The target is an ATP-binding protein from Thermomonosporaceae, or possibly one domain of it: MEWTLTYPGLPAMVPAARAFVRAMLEETPRAEDVELVTSELVANSLRHTPAGLSGGTFTVAVTVRHGWARVAVTDSGSGDWRHAASRPGDDEEYGRGLLIVEVCADKAGHDVAEDGQTMWAEFTWRIR

The starting design is a nanobody: EVQLVESGGGLVQAGGSLRLSCAASGFTYRRYKIYWYRQAPGKEREWVAAIGSYGRIDYADSVKGRFTISRDNSKNTVYLQMNSLKPEDTAVYYCNVAAIDDDDLAYEYWGQGTQVTVSS

Computed backbone of the complex, before any changes:
């Protein structure tokens, strides 16, 4: 099952994006981690891509499978989010966001296309 | 306040085994990821293995199949079982923890390291 919502590129939309992913994963043990990672991916999009500029947008996609979930944030940027992971410490908020993603997600990555980019994270849990 | 203490290093012949331990004290986080890194003389520190708070385990290609990471939550201790050791495994091995507190703030801790020497 997959759900997708597109938001104006405004910090005021972060609570709505968090509520969206929380609702999709509320019955799982990973809801808190997914919500936190989503806010970091959205914050990164707003700070480092055209999504945060006038008229910009970002799209949040949530995929849920048996014992597995993925959240993806897509915007029209062309930056290299993932390669800065070995960053020297150029931005305290950026460094903190990456550490949060590393701890709370099982995998994360960055796909760059000609007309946009997607930052994503995956989450697994045991089914009983 | 948080301390990480590595132990179990030493001298071993090629083909031998060692088990490293990383004991955490003052550690009360429920969301964290524990890593083993190593650094050989004159080289950059490299990642070896990781274990997350939900049990996901990952290894570097160079050690996959030979090293096993495990955790004893009752003792706040992480282990690295190293089998089929090679001279190129000679390094100082470091325990590293990345943690998130209840206010969603991120922290990172490093141990002092333990020397592993593999003779040919």
């Amino acid at each position: 099952m997959e759900w997708t919502l597109t938001y104006p590129g405004l910090p005021a939309m972060v609570p709505a994006a968090r509520a969206f992913v929380r609702a999709m994963l509320e019955e799982t043990p990973r809801a808190e981690d997914v919500e936190l990672v989503t806010s970091e991916l959205v914050a990164n999009s707003l700070r480092h891509t055209p999504a945060g500029l006038s008229g910009g947008t970002f799209t949040v996609a949530v995929t849920v499978r048996h014992g597995w979930a993925r959240v993806a944030v897509t915007d029209s940027g062309s930056g290299d989010w993932r390669h800065a992971a070995s960053r020297p410490g150029d931005d305290e908020e950026y460094g903190r966001g990456l550490l949060i993603v590393e701890v709370c997600a099982d995998k994360a990555g960055h796909d760059v296309a000609e007309d946009g980019q997607t930052m994503w994270a995956e989450f697994t849990w045991r089914i009983r | 306040e948080v301390q990480l203490v590595e132990s179990g290093g030493g001298l071993v012949q090629a083909g031998g085994s060692l088990r490293l331990s990383c004991a955490a004290s003052g550690f009360t986080y429920r969301r964290y990821k524990i890593y083993w890194y190593r650094q050989a003389p004159g080289k950059e520190r490299e990642w070896v293995a990781a274990i997350g708070s939900y049990g996901r385990i990952d290894y570097a290609d160079s050690v996959k199949g030979r090293f096993t990471i495990s955790r004893d939550n009752s003792k706040n201790t992480v282990y690295l079982q190293m089998n089929s050791l090679k001279p190129e495994d000679t390094a100082v091995y470091y325990c590293n923890v990345a943690a998130i507190d209840d206010d969603d703030l991120a922290y990172e801790y490093w141990g002092q390291g333990t020397q592993v020497t593999v003779s040919s």

Every structure and effect described here is computed, not measured. Residues are numbered sequentially along each chain, not by an antibody scheme.

The nanobody sits against a mostly helical surface with both acidic and hydrophobic side chains. In CDR1, R30 and R31 form salt bridges with target E32 and D33 respectively, and Y35 hydrogen-bonds to target E102. In CDR2, Y54 lies against target R30 and D33 and hydrogen-bonds to the latter, while R56 rests on target D106 and K107. In CDR3, I100 meets target I100 and V103, A106 meets target L99, and D104 lies on target L36, close to the like charge of target E32. All mutations are in the nanobody, and each variant is compared with the working design, the best so far.

What happens when R30Q, Y35R, A98R and A99S are made together?

The variant ranks far worse. Binder R30 gives up the charge that pairs with target E32, and Y35 loses the hydroxyl that bonds to target E102. In CDR3, A98R puts a long, charged side chain beside hydrophobic target L99 and V103, and A99S adds polarity near V103. No reliable pose emerges, and the blame cannot be divided among the four.

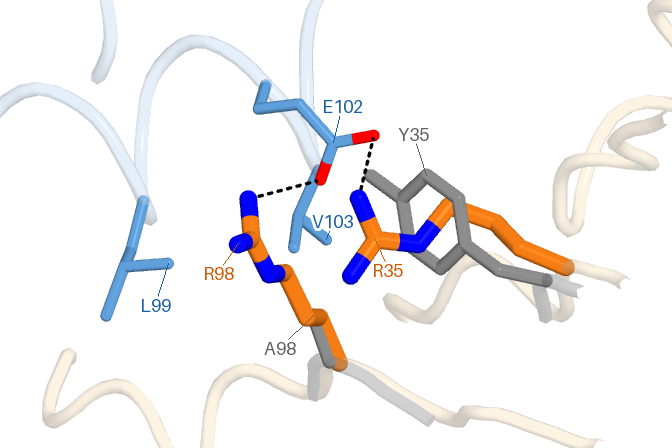
A98R and Y35R near target L99, E102 and V103, with old side chains in gray, new ones in orange and target residues in blue. Each close-up shows one of several predicted models, with close polar atoms joined by dashes; the discussion ignores those that don't recur across predictions.

What does E108F do alone?

It is predicted to weaken binding greatly. E108, in CDR3, only grazes target L99, and a phenylalanine might seem a natural partner for a leucine, yet the variant has no dependable placement. So slight a contact does not explain the loss.

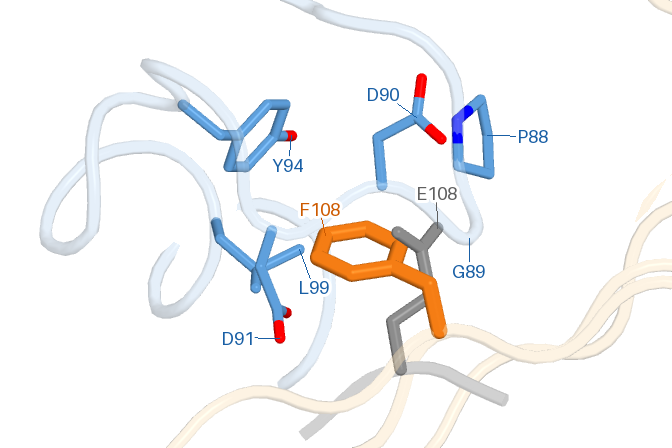
E108F with target L99, Y94 and the stretch from P88 to D91.

How does the pair R56Y and Y107N fare?

It ranks about the same. Tyrosine at CDR2 position 56 keeps the packing on target D106 and K107 without placing a positive charge beside that lysine. In CDR3, N107 loses the tyrosine's faint touch on target L99, while binder K33 gains hydrogen bonds to the backbone of target E102, A105 and D106. These apparent gains bring no net benefit, and the starting design remains the working design.

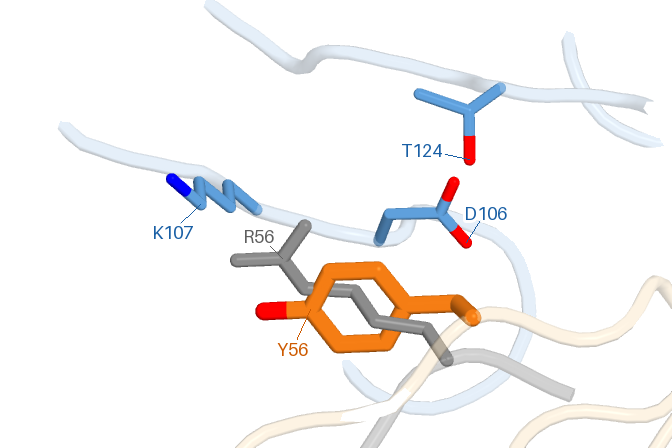
R56Y with target D106, K107 and T124.

What comes of combining R30L, Y32S, R56K and Y107A?

The set is predicted to destabilize the complex. Leucine at binder position 30 cannot form the salt bridge with target E32 and finds no lasting contact. K56 still packs on target D106 and keeps a positive charge near target K107, while S32 and A107 remain marginal. Binder Y35 gains packing on target E102, but Y54 loses its hydrogen bond to target D33. The lost polar links are a plausible cause, though no mutation is isolated.

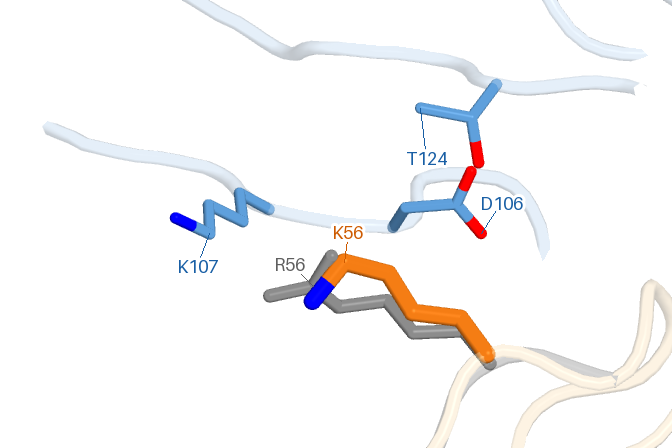
R56K with target D106, K107 and T124.

What about R30L, R31W, Y54D and I100G?

This variant ranks far lower and has no trustworthy pose. It removes both CDR1 arginines that pair with target E32 and D33, puts an acid where Y54 bonds to the acidic D33, and strips away the CDR3 side chain that covers target I100 and V103. Any of these could contribute.

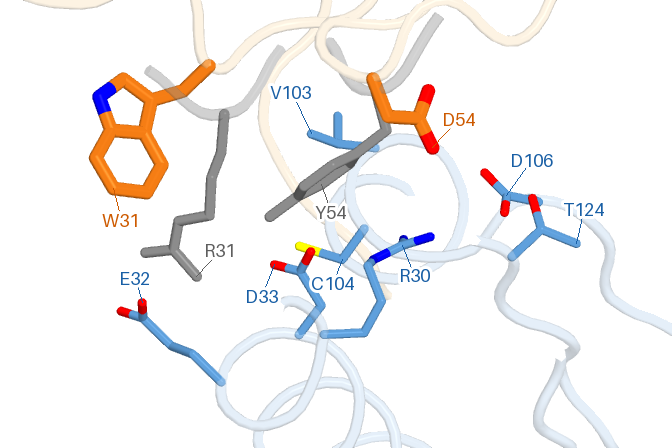
R31W and Y54D, laid onto the earlier design's pose, with target R30, E32, D33, V103 and C104.

How do R30T, K33E, D104K and E108F act together?

They are predicted to weaken binding sharply, leaving the pose uncertain. D104K could in principle turn repulsion from target E32 into attraction, but R30T removes an existing salt bridge to that residue, and K33E puts an acid beside target E102. E108F is very costly even alone, so the result says little about the other three.

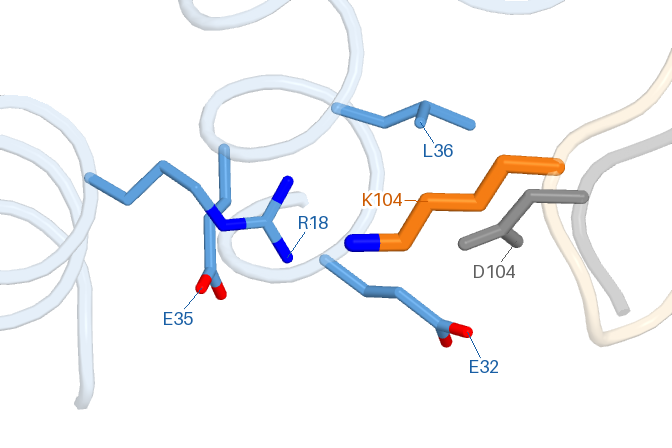
D104K, laid onto the earlier design's pose, with target R18, E32, E35 and L36.

What is the effect of I100V?

It is predicted to strengthen binding. Valine keeps this CDR3 position's packing on target I100 and V103 and adds target C104. It is just as branched as isoleucine but one carbon shorter, which may let the loop settle more closely against the helix. I100V is carried into the working design, where binder R31 now pairs with target E32.

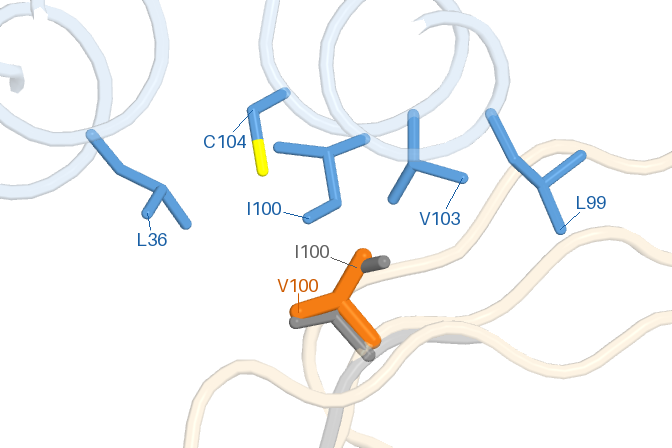
I100V with target L36, L99, I100, V103 and C104.

What follows from Y54D with V100M?

The variant ranks much worse, with no settled pose. Aspartate replaces the CDR2 ring that lies on target R30 and D33, and may repel the latter. Methionine is longer and more flexible than valine and may fit poorly against target I100, V103 and C104. The two effects cannot be separated.

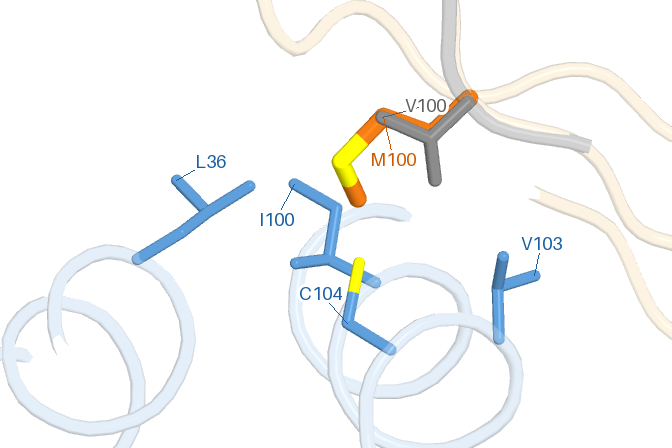
V100M, laid onto the earlier design's pose, with target L36, I100, V103 and C104.

What does the charge reversal R31E do?

It is predicted to destabilize the complex severely, and the nanobody is no longer placed with any certainty. The CDR1 arginine forms a salt bridge with target E32, with target D33 next door. Glutamate removes that attraction and probably adds repulsion.

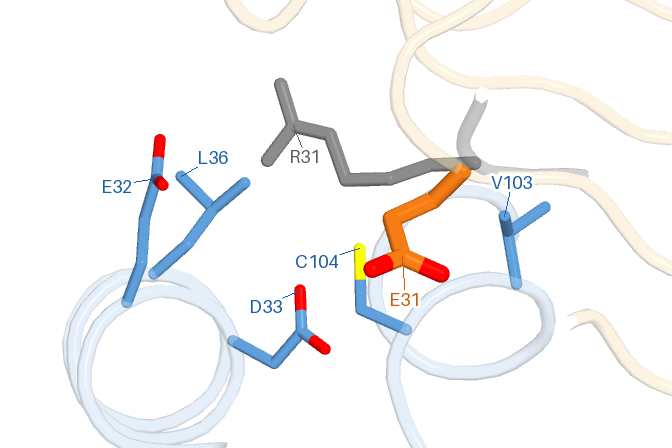
R31E with target E32, D33, L36, V103 and C104.

How does A98W compare with the working design?

It ranks lower. Alanine at this CDR3 position already packs on target L99, and the far larger tryptophan reaches no additional partner. Binder K33 gains a salt bridge with target E102, so the contacts do not account for the drop, though the ring may be awkward to accommodate.

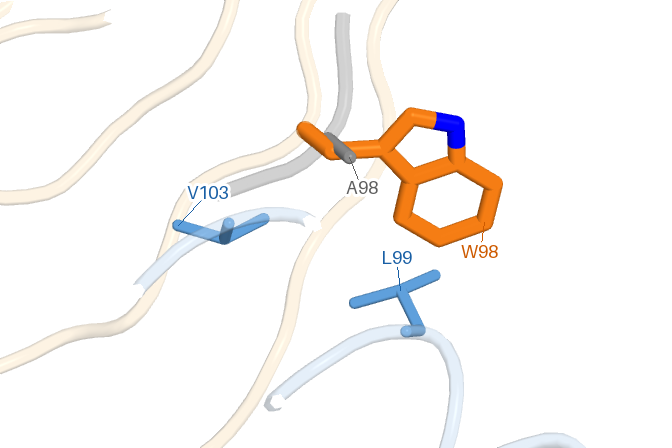
A98W with target L99 and V103.

What changes with Y35M and Y107F?

Predicted binding is essentially unchanged. Methionine in CDR1 packs on target E102 in place of the tyrosine's hydrogen bond, and F107 brushes target L99 just as Y107 does. Binder K33 now engages E102 through a salt bridge, packing and a backbone hydrogen bond, which may make up for the lost hydroxyl. Neither mutation is kept.

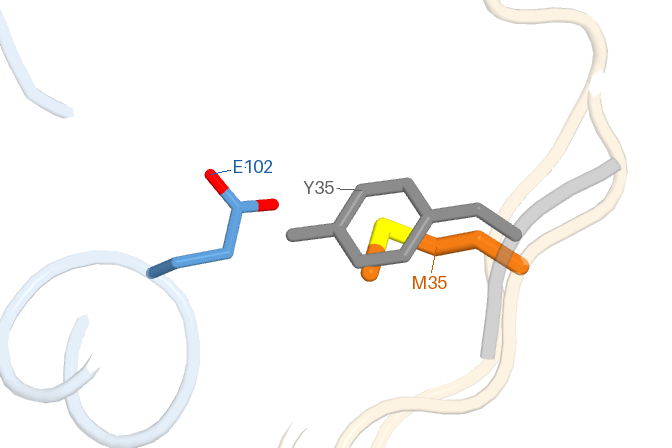
Y35M with target E102.

What does Y54F do?

It ranks level with the working design. The CDR2 ring stays on target R30 but, lacking its hydroxyl, lets go of target D33. Binder R30 switches from target E32 to D33, and binder R31 gains a salt bridge with D33 and packing on target C104. The hydroxyl appears dispensable, perhaps because the arginines take over its partner. The working design keeps Y54.

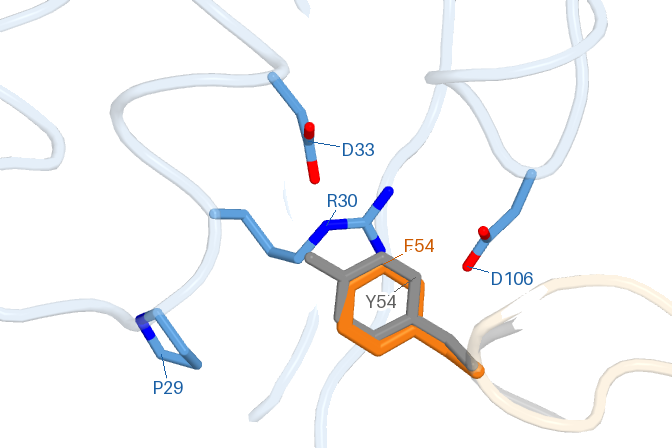
Y54F with target P29, R30, D33 and D106.

How does the set R30Y, R31Y, Y32V and Y54D perform?

It ranks far worse and yields no convincing pose. Both CDR1 salt bridges to target E32 are forfeited, the light touch of Y32 on target V103 is altered, and an acid again faces target D33. A less positive binder probably suits this acidic patch poorly, though the individual shares are unknown.

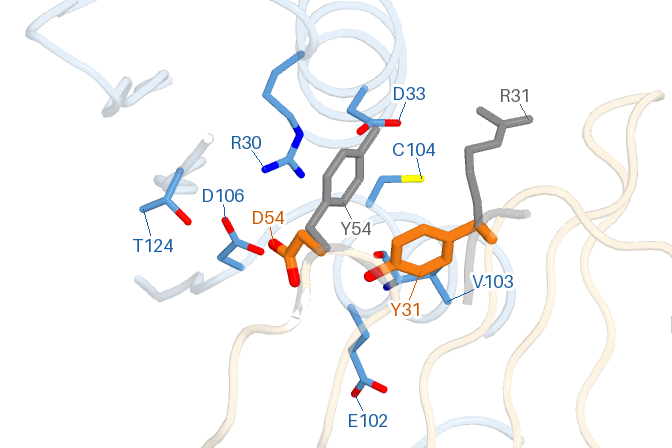
R31Y and Y54D, laid onto the earlier design's pose, with target R30, D33, V103 and C104.

What is the result of Y35P with Y54E?

The pair is predicted to weaken binding. Proline cannot supply the hydrogen bond to target E102 and scarcely reaches it. Glutamate keeps none of the contacts Y54 makes with target R30 and D33, consistent with repulsion by D33. Binder V100 also loses target C104. Binder K33 gains contacts with target E102 and V103, and R56 is no longer close to target K107, but these changes do not make up the difference.

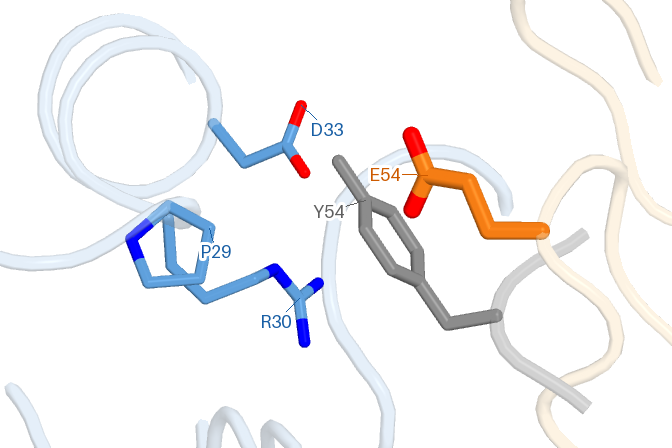
Y54E with target P29, R30 and D33.

What does R31Y do on its own?

It ranks far lower, again without a reliable pose. Tyrosine can donate a hydrogen bond but cannot replace the salt bridge with target E32. Since a neutral residue here is very costly, as is an acidic one, the likely lesson is that the arginine itself matters in this design.

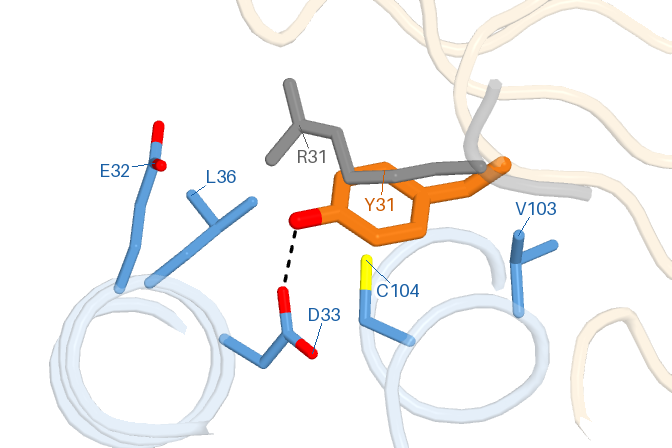
R31Y with target E32, D33, L36, V103 and C104.

What happens with S53Y and A106Y?

Together they are predicted to stabilize the complex. In CDR2, S53 has no consistent contact, whereas Y53 reaches target D33 and takes over the hydrogen bond from Y54. That neighbor now bonds to the backbone of target P29 and packs on target R30 and W125. In CDR3, Y106 extends the alanine's contact with target L99 to V103, plausibly covering more hydrophobic surface. Binder K33 also gains a salt bridge with target E102. The credit cannot be split, and both mutations join the working design.

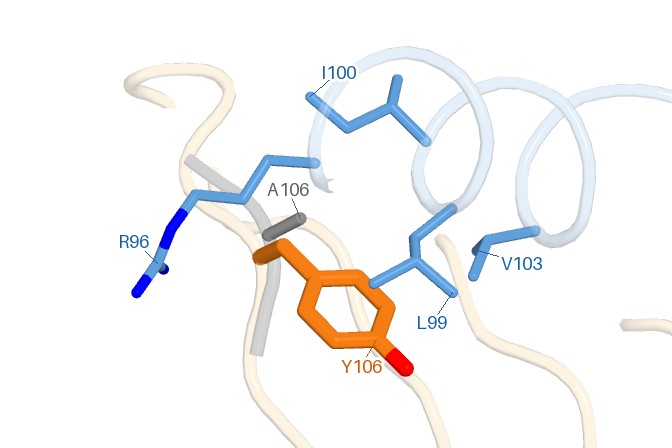
A106Y with target R96, L99, I100 and V103.

How do Y35G, G52R, Y54S and R56N fare as a group?

The variant ranks higher. G35 gives up the hydrogen bond to target E102, but R52, replacing a glycine with no regular contact, bonds to the backbone of target E102 and A105 and packs on D106. Arginine suits the exposed carbonyls at a helix end, and removing Y35 may make room for it. S54 trades the ring's contacts for a hydrogen bond to target D106, while N56 keeps the packing on D106 without a positive charge beside target K107. All four are carried forward, with none isolated as the cause.

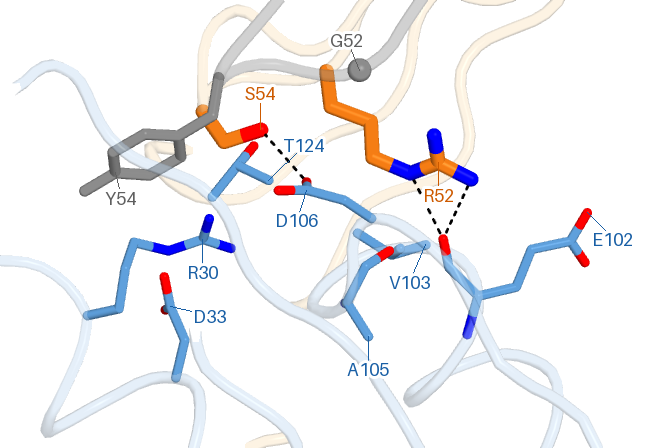
Y54S and G52R with target R30, D33, E102, V103, A105 and D106.

Which design is best overall?

The best carries Y35G, G52R, S53Y, Y54S, R56N, I100V and A106Y. It ranks far better than the start, and its interface is predicted with confidence.

Its sequence is: EVQLVESGGGLVQAGGSLRLSCAASGFTYRRYKIGWYRQAPGKEREWVAAIRYSGNIDYADSVKGRFTISRDNSKNTVYLQMNSLKPEDTAVYYCNVAAVDDDDLYYEYWGQGTQVTVSS

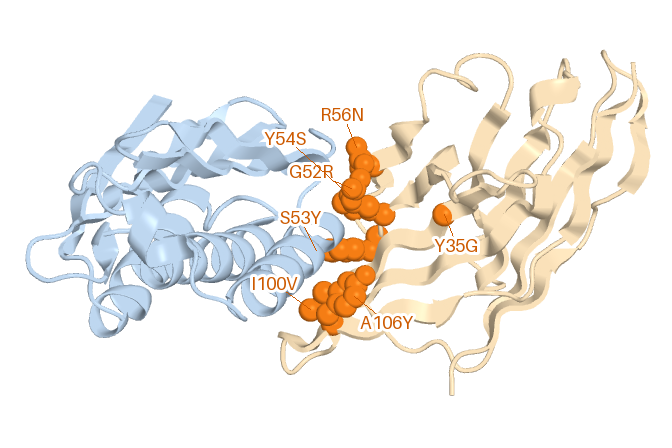
The whole final complex, with the target in pale blue, the binder in pale orange and side chains that differ from the start as orange spheres.

What does this target want from a binder?

The predictions favor positive charge facing its acids, with binder R30 on target E32 and binder K33 on target E102. R31 is also worth keeping: it is not among the final design's main contacts, but both single replacements rank far worse.

On the hydrophobic patch of target L99, I100, V103 and C104, they favor a compact valine at binder position 100, flanked in the best design by Y106 and Y53, the latter also bonding to target D33. Binder D104 rests on target L36. Around target A105 and D106, the favored arrangement is R52 reaching the backbone, with small polar residues at 54 and 56 and glycine at 35, a combination supported only as a set.

The predictions argue against tryptophan at binder position 98 and phenylalanine at 108, so added bulk near target L99 is not helpful everywhere. Acids at 54 and the loss of R30 are also best avoided, although those changes appear only alongside other mutations.